Changing a nanobody against an ArnR1-like winged helix-turn-helix protein

The target is an ArnR1-like winged helix-turn-helix domain-containing protein from Sulfolobaceae.

Target sequence: MRISFNKRKRTEYQIMFQILDALSKGPLPKTKLMYKADLTYVVSEKYLPYLQNIGAIKKDKELYYITEKGYEIRNLLETYIRKAEEIKKVLEELKRTIKMKSGDEGVKIKKENKVIKSDR

Starting nanobody, numbered sequentially along the chain: QVQLQESGGGLVQAGGSLRLSCAASGRIVSIPWMGWFRKAPGKEREFVAAISWEDDEIYYADSVKGRFAFSRDNAKNTVYLQMNSLKPEDTAVYYCVAAVTLRVSSSYPVTYFYWGQGTQVTVSS

The two are predicted to dock like this:
């Protein structure tokens, strides 16, 4: 699953996920990694050493690659981010439902006319 | 459930060539990337070569550039490493590595990181 964020408002977990997700498709040099994960220089200098220190990525000269631990972390981050977005959507739907007027312009909208897949 | 099987290792004199292959098998949905790592005695495991599907480029460690050539046969889920101008410093166990996407029951597909068993390459002077 590809997850995209507004880079001006990304959380630390979203930044970590984007780095690990980019490297999950193979090793990358730093400049391509920064482009793929939408990293500024300042952000890259914070998170790349952190991810190396916890053993999630390694660097061979100019080439970064993900480790087995990095894949485990990426998979957990993907699950967390997906579930957080599902919760956010439910909250926004609830807010819309509470604000809708009965009678003149408001219609009670069926909440679910889609099948929700298990484990989503 | 997934196996990565390396082959093609062996003993060769310096200046010689070997071709490694690695075949992935099992109930595989896709393989986002494959590559090669190696482990020499007394050294940490190091990256050798891989293909990145993100940009469709092949990457090499500096120590093997110009001497090793990576290739892929998508129909067979197989990658190859042609190793030329071999040096004693290339002596190592070579591991195939892959990110492999599997469908686990009724869950969404999940991508896992797999290592092969390794194949010994020995380069004599």
């Amino acid at each position: 699953m590809r997850i995209s964020f507004n880079k001006r408002k990304r959380t630390e977990y979203q930044i970590m996920f984007q780095i690990l997700d980019a490297l999950s498709k193979g090793p990358l040099p730093k400049t391509k990694l920064m482009y793929k994960a939408d990293l500024t220089y300042v952000v890259s200098e914070k998170y790349l050493p952190y991810l190396q220190n916890i053993g999630a990525i390694k660097k061979d000269k100019e080439l970064y690659y993900i480790t087995e631990k990095g894949y485990e972390i990426r998979n957990l981050l993907e699950t967390y981010i997906r579930k957080a977005e599902e919760i956010k959507k439910v909250l926004e739907e609830l807010k819309r439902t509470i604000k809708m007027k009965s009678g003149d312009e408001g219609v009670k909208i069926k909440k679910e006319n889609k099948v929700i897949k298990s484990d989503r | 459930q997934v196996q990565l099987q390396e082959s093609g290792g062996g003993l060769v004199q310096a200046g010689g060539s070997l071709r490694l292959s690695c075949a992935a098998s099992g109930r595989i949905v896709s393989i986002p990337w494959m590559g090669w790592f190696r482990k020499a005695p007394g050294k940490e495991r190091e990256f050798v070569a891989a293909i990145s599907w993100e940009d469709d480029e092949i990457y090499y460690a500096d120590s093997v550039k110009g001497r090793f050539a990576f290739s892929r046969d998508n129909a067979k889920n197989t990658v190859y490493l042609q190793m030329n101008s071999l040096k004693p410093e290339d002596t190592a166990v070579y591991y195939c590595v892959a990110a492999v996407t599997l469908r686990v029951s009724s869950s969404y597909p999940v991508t896992y990181f797999y290592w092969g068993q390794g194949t010994q390459v020995t380069v004599s002077s």

All structures here are computed, and every effect on binding is a prediction rather than a measurement.

Candidate 1. Relative to the starting design, our first baseline, changing serine 52 to aspartate weakens the predicted association with the target. In the binder's CDR2, Ser52 hydrogen bonds to the backbone of target Lys25. With aspartate, no reliable bound arrangement emerges. One possible reason is that a carboxylate cannot donate a hydrogen bond to backbone oxygens.

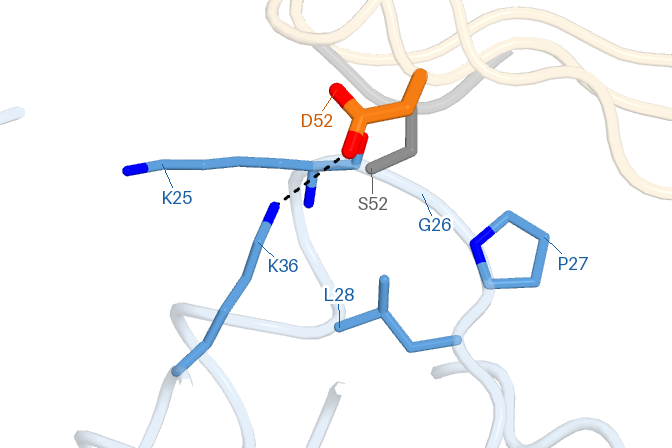
Serine 52 to aspartate, with the old side chain in gray, the new one in orange, and target Lys25, Gly26, Pro27, Leu28 and Lys36 in blue. Here and below, any dashes link polar atoms that lie close in one sampled model; the text follows the consensus of the predictions, so the two can differ.

Candidate 2. Alanine 99 to proline, placed in the baseline, shifts predicted binding favorably. Both versions of this CDR3 residue rest against target Tyr71. Elsewhere, binder Trp33 loses its hydrogen bond to the backbone of target Ser24, and binder Asp62 its salt bridge with target Lys61. The contacts do not explain the gain, though proline may help by stiffening the loop. Pro99 joins the baseline.

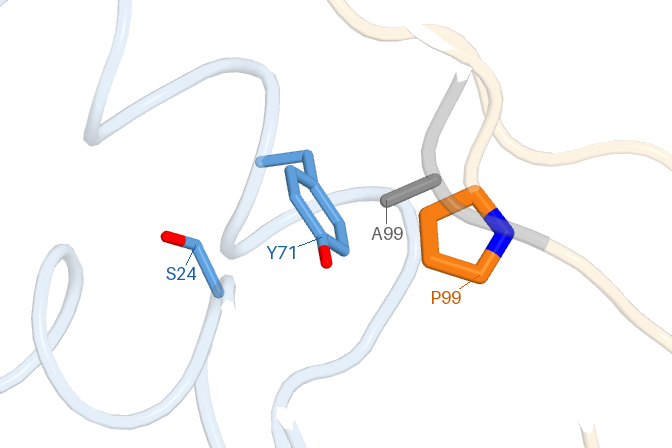
Alanine 99 to proline, beside target Ser24 and Tyr71.

Candidate 3. Changing tryptophan 33 to aspartate and tyrosine 108 to glutamine makes for a worse predicted binder. Trp33 in CDR1 lies along target Lys25, Gly26 and Pro27 and hydrogen bonds to target Tyr71, while Tyr108 in CDR3 meets target Arg82. The candidate cannot be placed with confidence. Lost aromatic surface is a plausible cause, at either position.

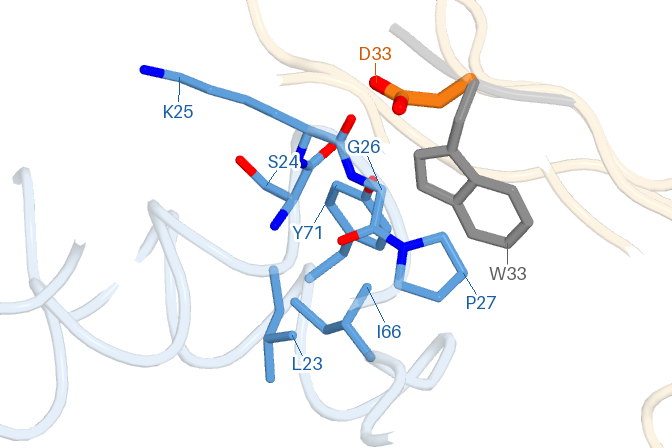
Tryptophan 33 to aspartate, laid onto the earlier design's pose, near target Lys25, Gly26, Pro27 and Tyr71.

Candidate 4. Relative to the baseline, changing tryptophan 33 to histidine, tyrosine 59 to phenylalanine and tyrosine 108 to arginine greatly weakens the predicted association. Tyr59 in CDR2 covers target Pro27, Pro29 and Leu63, and phenylalanine keeps its ring without the hydroxyl. Histidine offers less surface than Trp33, and arginine brings positive charge to a position that touched target Arg82. Any of these could hurt, but the new pose is too uncertain to interpret.

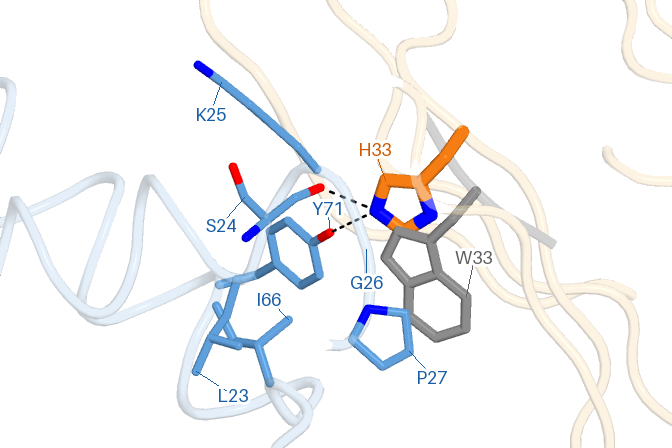
Tryptophan 33 to histidine, with target Ser24 through Pro27 and Tyr71.

Candidate 5. Serine 52 to glycine and valine 110 to leucine, introduced together, shift modeled binding unfavorably. Glycine gives up the hydrogen bond to the backbone of target Lys25 and only grazes that residue. In CDR3, Leu110 settles against target Asn75, which valine hardly reached, and binder Asp62 regains its salt bridge with target Lys61. The loss at 52 may outweigh these gains, although neither change is tested alone.

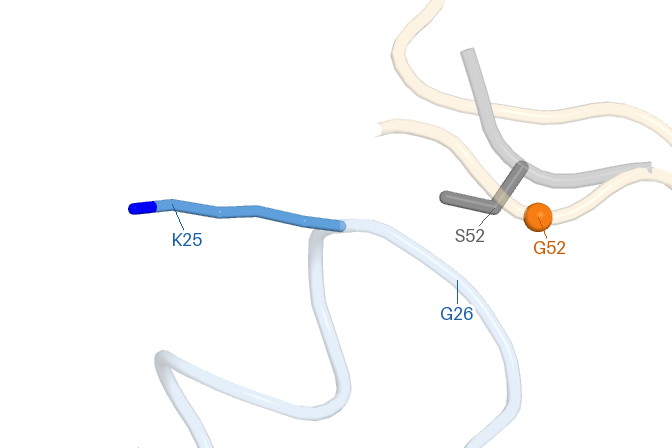
Serine 52 to glycine, next to target Lys25 and Gly26.

Candidate 6. Against this target, serine 52 to aspartate, tyrosine 59 to phenylalanine and valine 110 to isoleucine make for a far worse predicted binder. The changes affect the binder's hydrogen bond to target Lys25, its ring over target Pro27, Pro29 and Leu63, and its glancing contact with target Asn75. No dependable pose results. Asp52 is already unfavorable alone, and the share of the other changes is unknown.

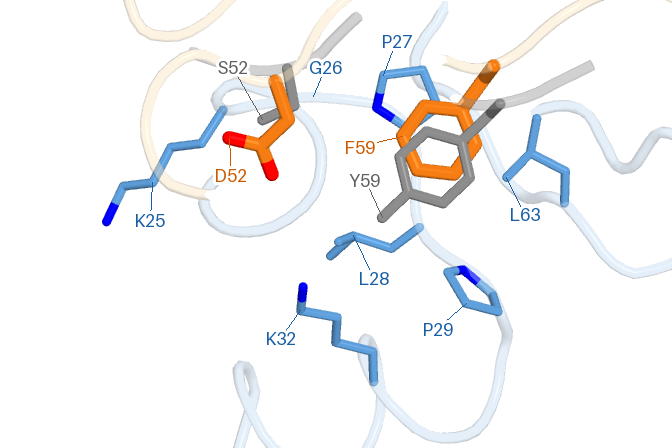
Tyrosine 59 to phenylalanine and serine 52 to aspartate, with target Lys25 through Pro29, Lys32 and Leu63.

Candidate 7. Compared with the baseline, serine 52 to arginine strengthens the predicted association. Where serine bonded only to the backbone of target Lys25, arginine stretches along target Lys25 through Leu28 and hydrogen bonds to the backbone at Ala22 and Gly26. Its reach and hydrogen bond donors appear to outweigh both the nearby positive charge of target Lys36 and a lost salt bridge between binder Asp55 and target Lys32. Arg52 is carried forward.

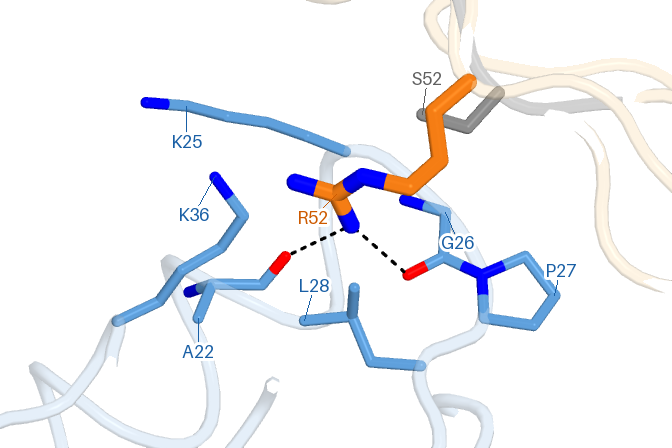
Serine 52 to arginine, among target Ala22, Lys25 through Leu28, and Lys36.

Candidate 8. Arginine 52 to valine, placed in the baseline, shifts predicted binding sharply for the worse. Valine touches only target Gly26, and its side chain cannot replace arginine's hydrogen bonds. Binder Glu54 also loses its salt bridge with target Lys25, although the backbone of binder Thr111 gains a bond to target Asn75. This supports the idea that position 52 needs length and donor groups.

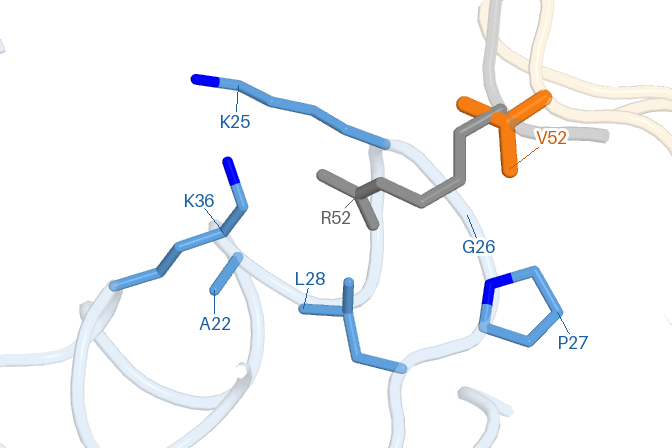
Arginine 52 to valine, with target Ala22, Lys25 through Leu28, and Lys36.

Candidate 9. Isoleucine 28 to threonine and threonine 111 to serine make for a better predicted binder. Position 28 in CDR1 has no lasting target contact in either form. In CDR3, Ser111 keeps threonine's contact with target Tyr71 and adds a hydrogen bond to target Asn75, while binder Trp33 loses contact with target Pro27. The new bond may account for the gain, but an indirect effect of Thr28 remains possible. Both changes enter the baseline.

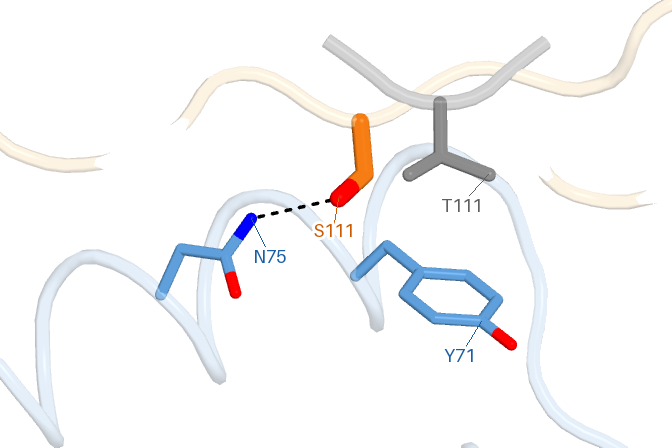
Threonine 111 to serine, beside target Tyr71 and Asn75.

Candidate 10. Relative to the baseline, leucine 102 to glutamate, tyrosine 108 to proline and tyrosine 112 to asparagine, all in CDR3, strengthen the computed association. Position 102 makes no consistent contact before or after, and Pro108 gives up tyrosine's packing against target Leu76 and Thr79. Whereas Tyr112 only brushed target Glu68, Asn112 sits against target Glu68 and Tyr71, hydrogen bonding to Glu68 through both its own backbone and the glutamate's. Binder Ser111 and Trp115 also gain bonds to that glutamate, as Ser111 leaves target Tyr71. This polar network plausibly drives the gain, though no single change can claim it. All three are kept.

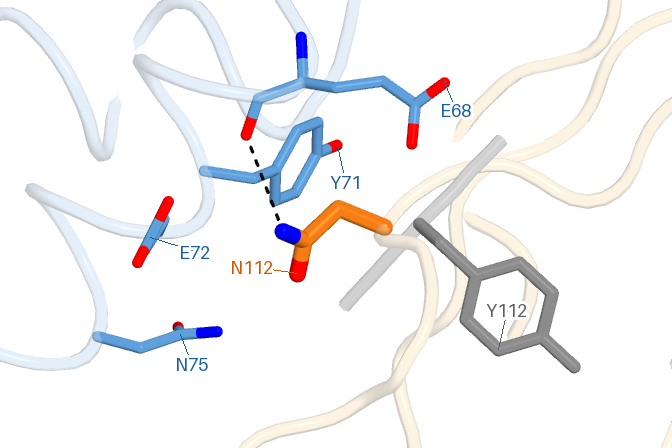
Tyrosine 112 to asparagine, with target Glu68, Tyr71, Glu72 and Asn75.

Candidate 11. Asparagine 112 to histidine, placed in the baseline, leaves predicted binding about where it was. His112 still bonds to target Glu68 through its own backbone and extends the packing to target Glu72. However, the bond to the glutamate's backbone disappears, as do those from binder Phe113 and Trp115. Added packing may offset lost hydrogen bonds. The baseline retains Asn112.

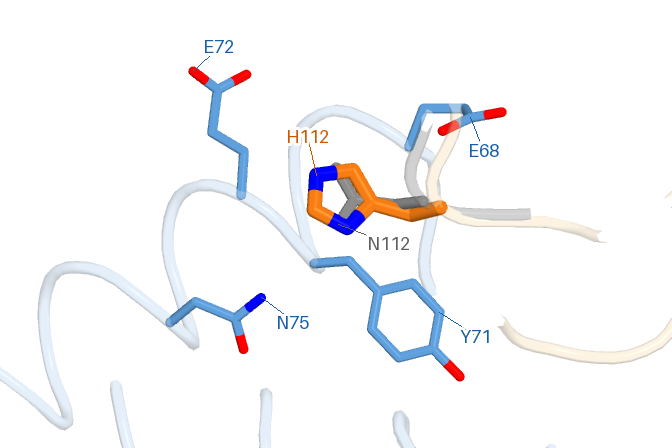
Asparagine 112 to histidine, near target Glu68, Tyr71, Glu72 and Asn75.

Candidate 12. Against the target, tyrosine 59 to tryptophan makes for a much worse predicted binder. Either ring covers target Pro27, Pro29 and Leu63, but tryptophan lacks the hydrogen bond that Tyr59 now makes to target Lys32. Binder Arg52 also loses its bond to target Ala22, and the backbone of binder Asn112 its bond to target Glu68. Hydrophobic coverage alone seems insufficient here.

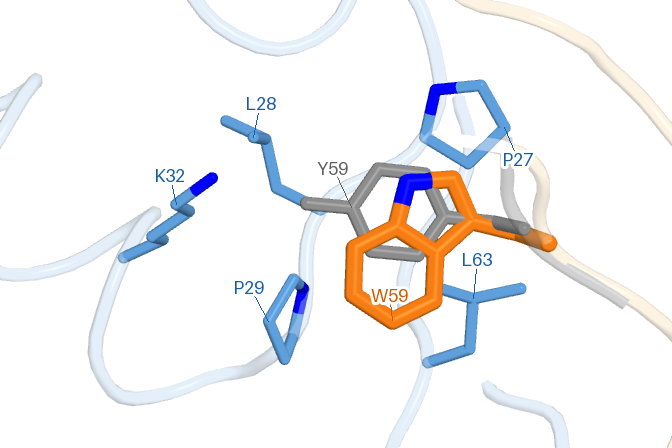
Tyrosine 59 to tryptophan, with target Pro27, Pro29, Lys32 and Leu63.

Candidate 13. Compared with the baseline, tryptophan 33 to glycine and glutamate 54 to tryptophan greatly weaken the modeled association. Glycine removes the indole that lies on target Lys25 and Gly26 and bonds to target Ser24 and Tyr71. In CDR2, tryptophan removes the charge that pairs with target Lys25 and Lys36. Either loss could explain why the candidate has no well-defined position on the target.

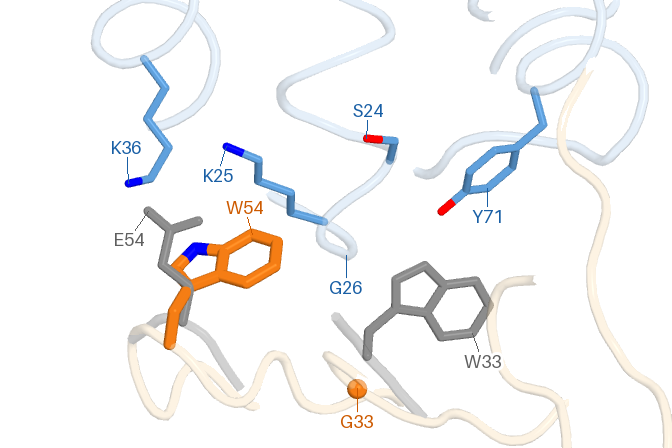
Tryptophan 33 to glycine and glutamate 54 to tryptophan, laid onto the earlier design's pose, with target Ser24, Lys25, Gly26, Lys36 and Tyr71.

Candidate 14. Tyrosine 59 to isoleucine, introduced into the baseline, causes a large unfavorable shift in predicted binding. Isoleucine still reaches target Leu63 but loses Pro27, Pro29 and the hydrogen bond to Lys32. The binder moves, and its Pro32, Arg52 and Asp62 shed contacts. New ones, including a salt bridge from binder Asp55 to target Lys36, do not compensate, suggesting that tyrosine helps set the binder's orientation.

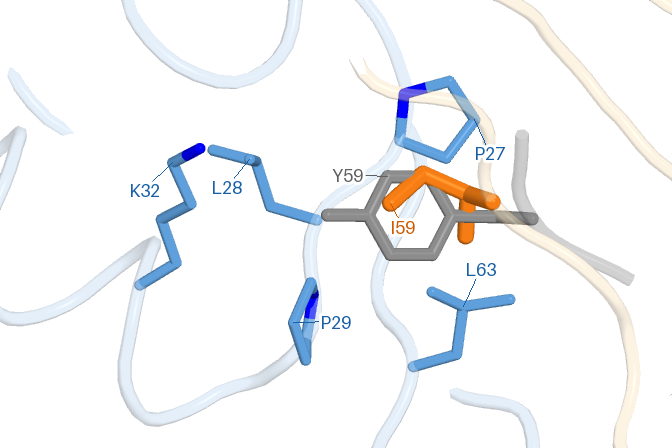
Tyrosine 59 to isoleucine, beside target Pro27, Pro29, Lys32 and Leu63.

Candidate 15. Alanine 50 to tryptophan makes for a far worse predicted binder. Ala50 in CDR2 sits against target Pro27, and tryptophan additionally reaches target Tyr65. Meanwhile, binder Phe37, Phe47 and Tyr59 lose their interactions with target Tyr65, Pro27 and Lys32, respectively. The large ring probably gains its contact by crowding its neighbors.

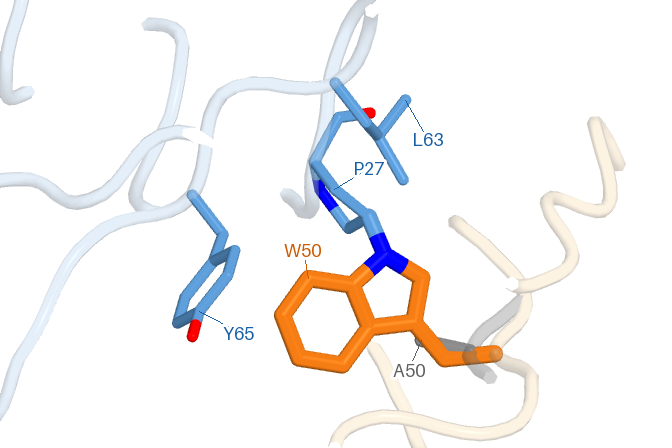
Alanine 50 to tryptophan, with target Pro27, Leu63 and Tyr65.

Candidate 16. Relative to the baseline, tryptophan 33 to isoleucine, arginine 52 to tyrosine and phenylalanine 113 to asparagine weaken the predicted association by a wide margin. Binder Trp33 and Arg52 hold the target backbone around Lys25, while Phe113 in CDR3 lies against target Thr67, Glu68 and Tyr71. With all three replaced, no trustworthy pose remains, and their individual costs cannot be separated.

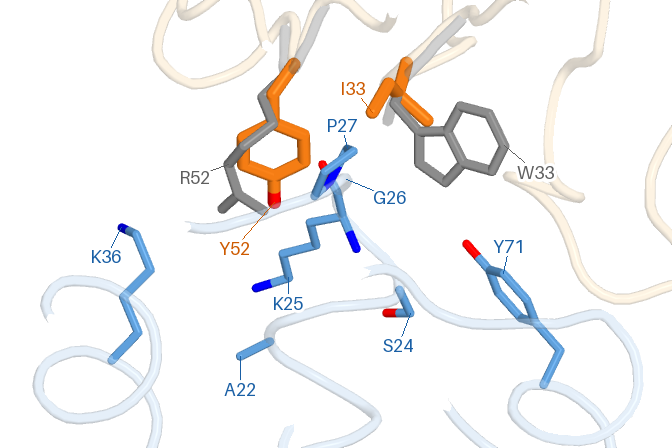
Arginine 52 to tyrosine and tryptophan 33 to isoleucine, laid onto the earlier design's pose, near target Ala22, Ser24 through Pro27, Lys36 and Tyr71.

The best design overall is candidate 10, which carries Thr28, Arg52, Pro99, Glu102, Pro108, Ser111 and Asn112. It is predicted to bind far better than the starting nanobody, and its interface is modeled with confidence.

Final sequence: QVQLQESGGGLVQAGGSLRLSCAASGRTVSIPWMGWFRKAPGKEREFVAAIRWEDDEIYYADSVKGRFAFSRDNAKNTVYLQMNSLKPEDTAVYYCVAPVTERVSSSPPVSNFYWGQGTQVTVSS

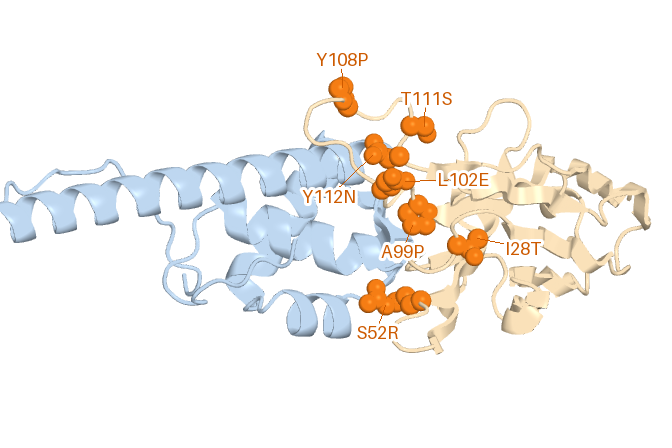
The whole final complex, with the target in pale blue, the binder in pale orange and the side chains that differ from the start as orange spheres.

Along the target stretch from Ala22 to Pro29, the predictions favor a long hydrogen bond donor, arginine, at binder position 52 and a small side chain at 50. At binder position 59 they favor tyrosine, whose ring covers the target prolines while its hydroxyl reaches target Lys32. Binder Trp33 also appears worth keeping, although it is only ever replaced alongside other changes. Around these, binder Phe37 and Phe47 cover target Tyr65, and the binder's acidic Glu44, Glu54, Glu57 and Asp62 pair with target lysines.

At the target helix bearing Glu68 and Tyr71, the predictions favor binder Pro99 and a CDR3 that hydrogen bonds to the glutamate. Binder Ser111 and Asn112, each adopted with other changes, do this beside Phe113 and Trp115, and histidine serves about as well at 112. The predictions argue against aspartate or valine at 52, tryptophan at 50, tryptophan or isoleucine at 59, and combinations that remove Trp33.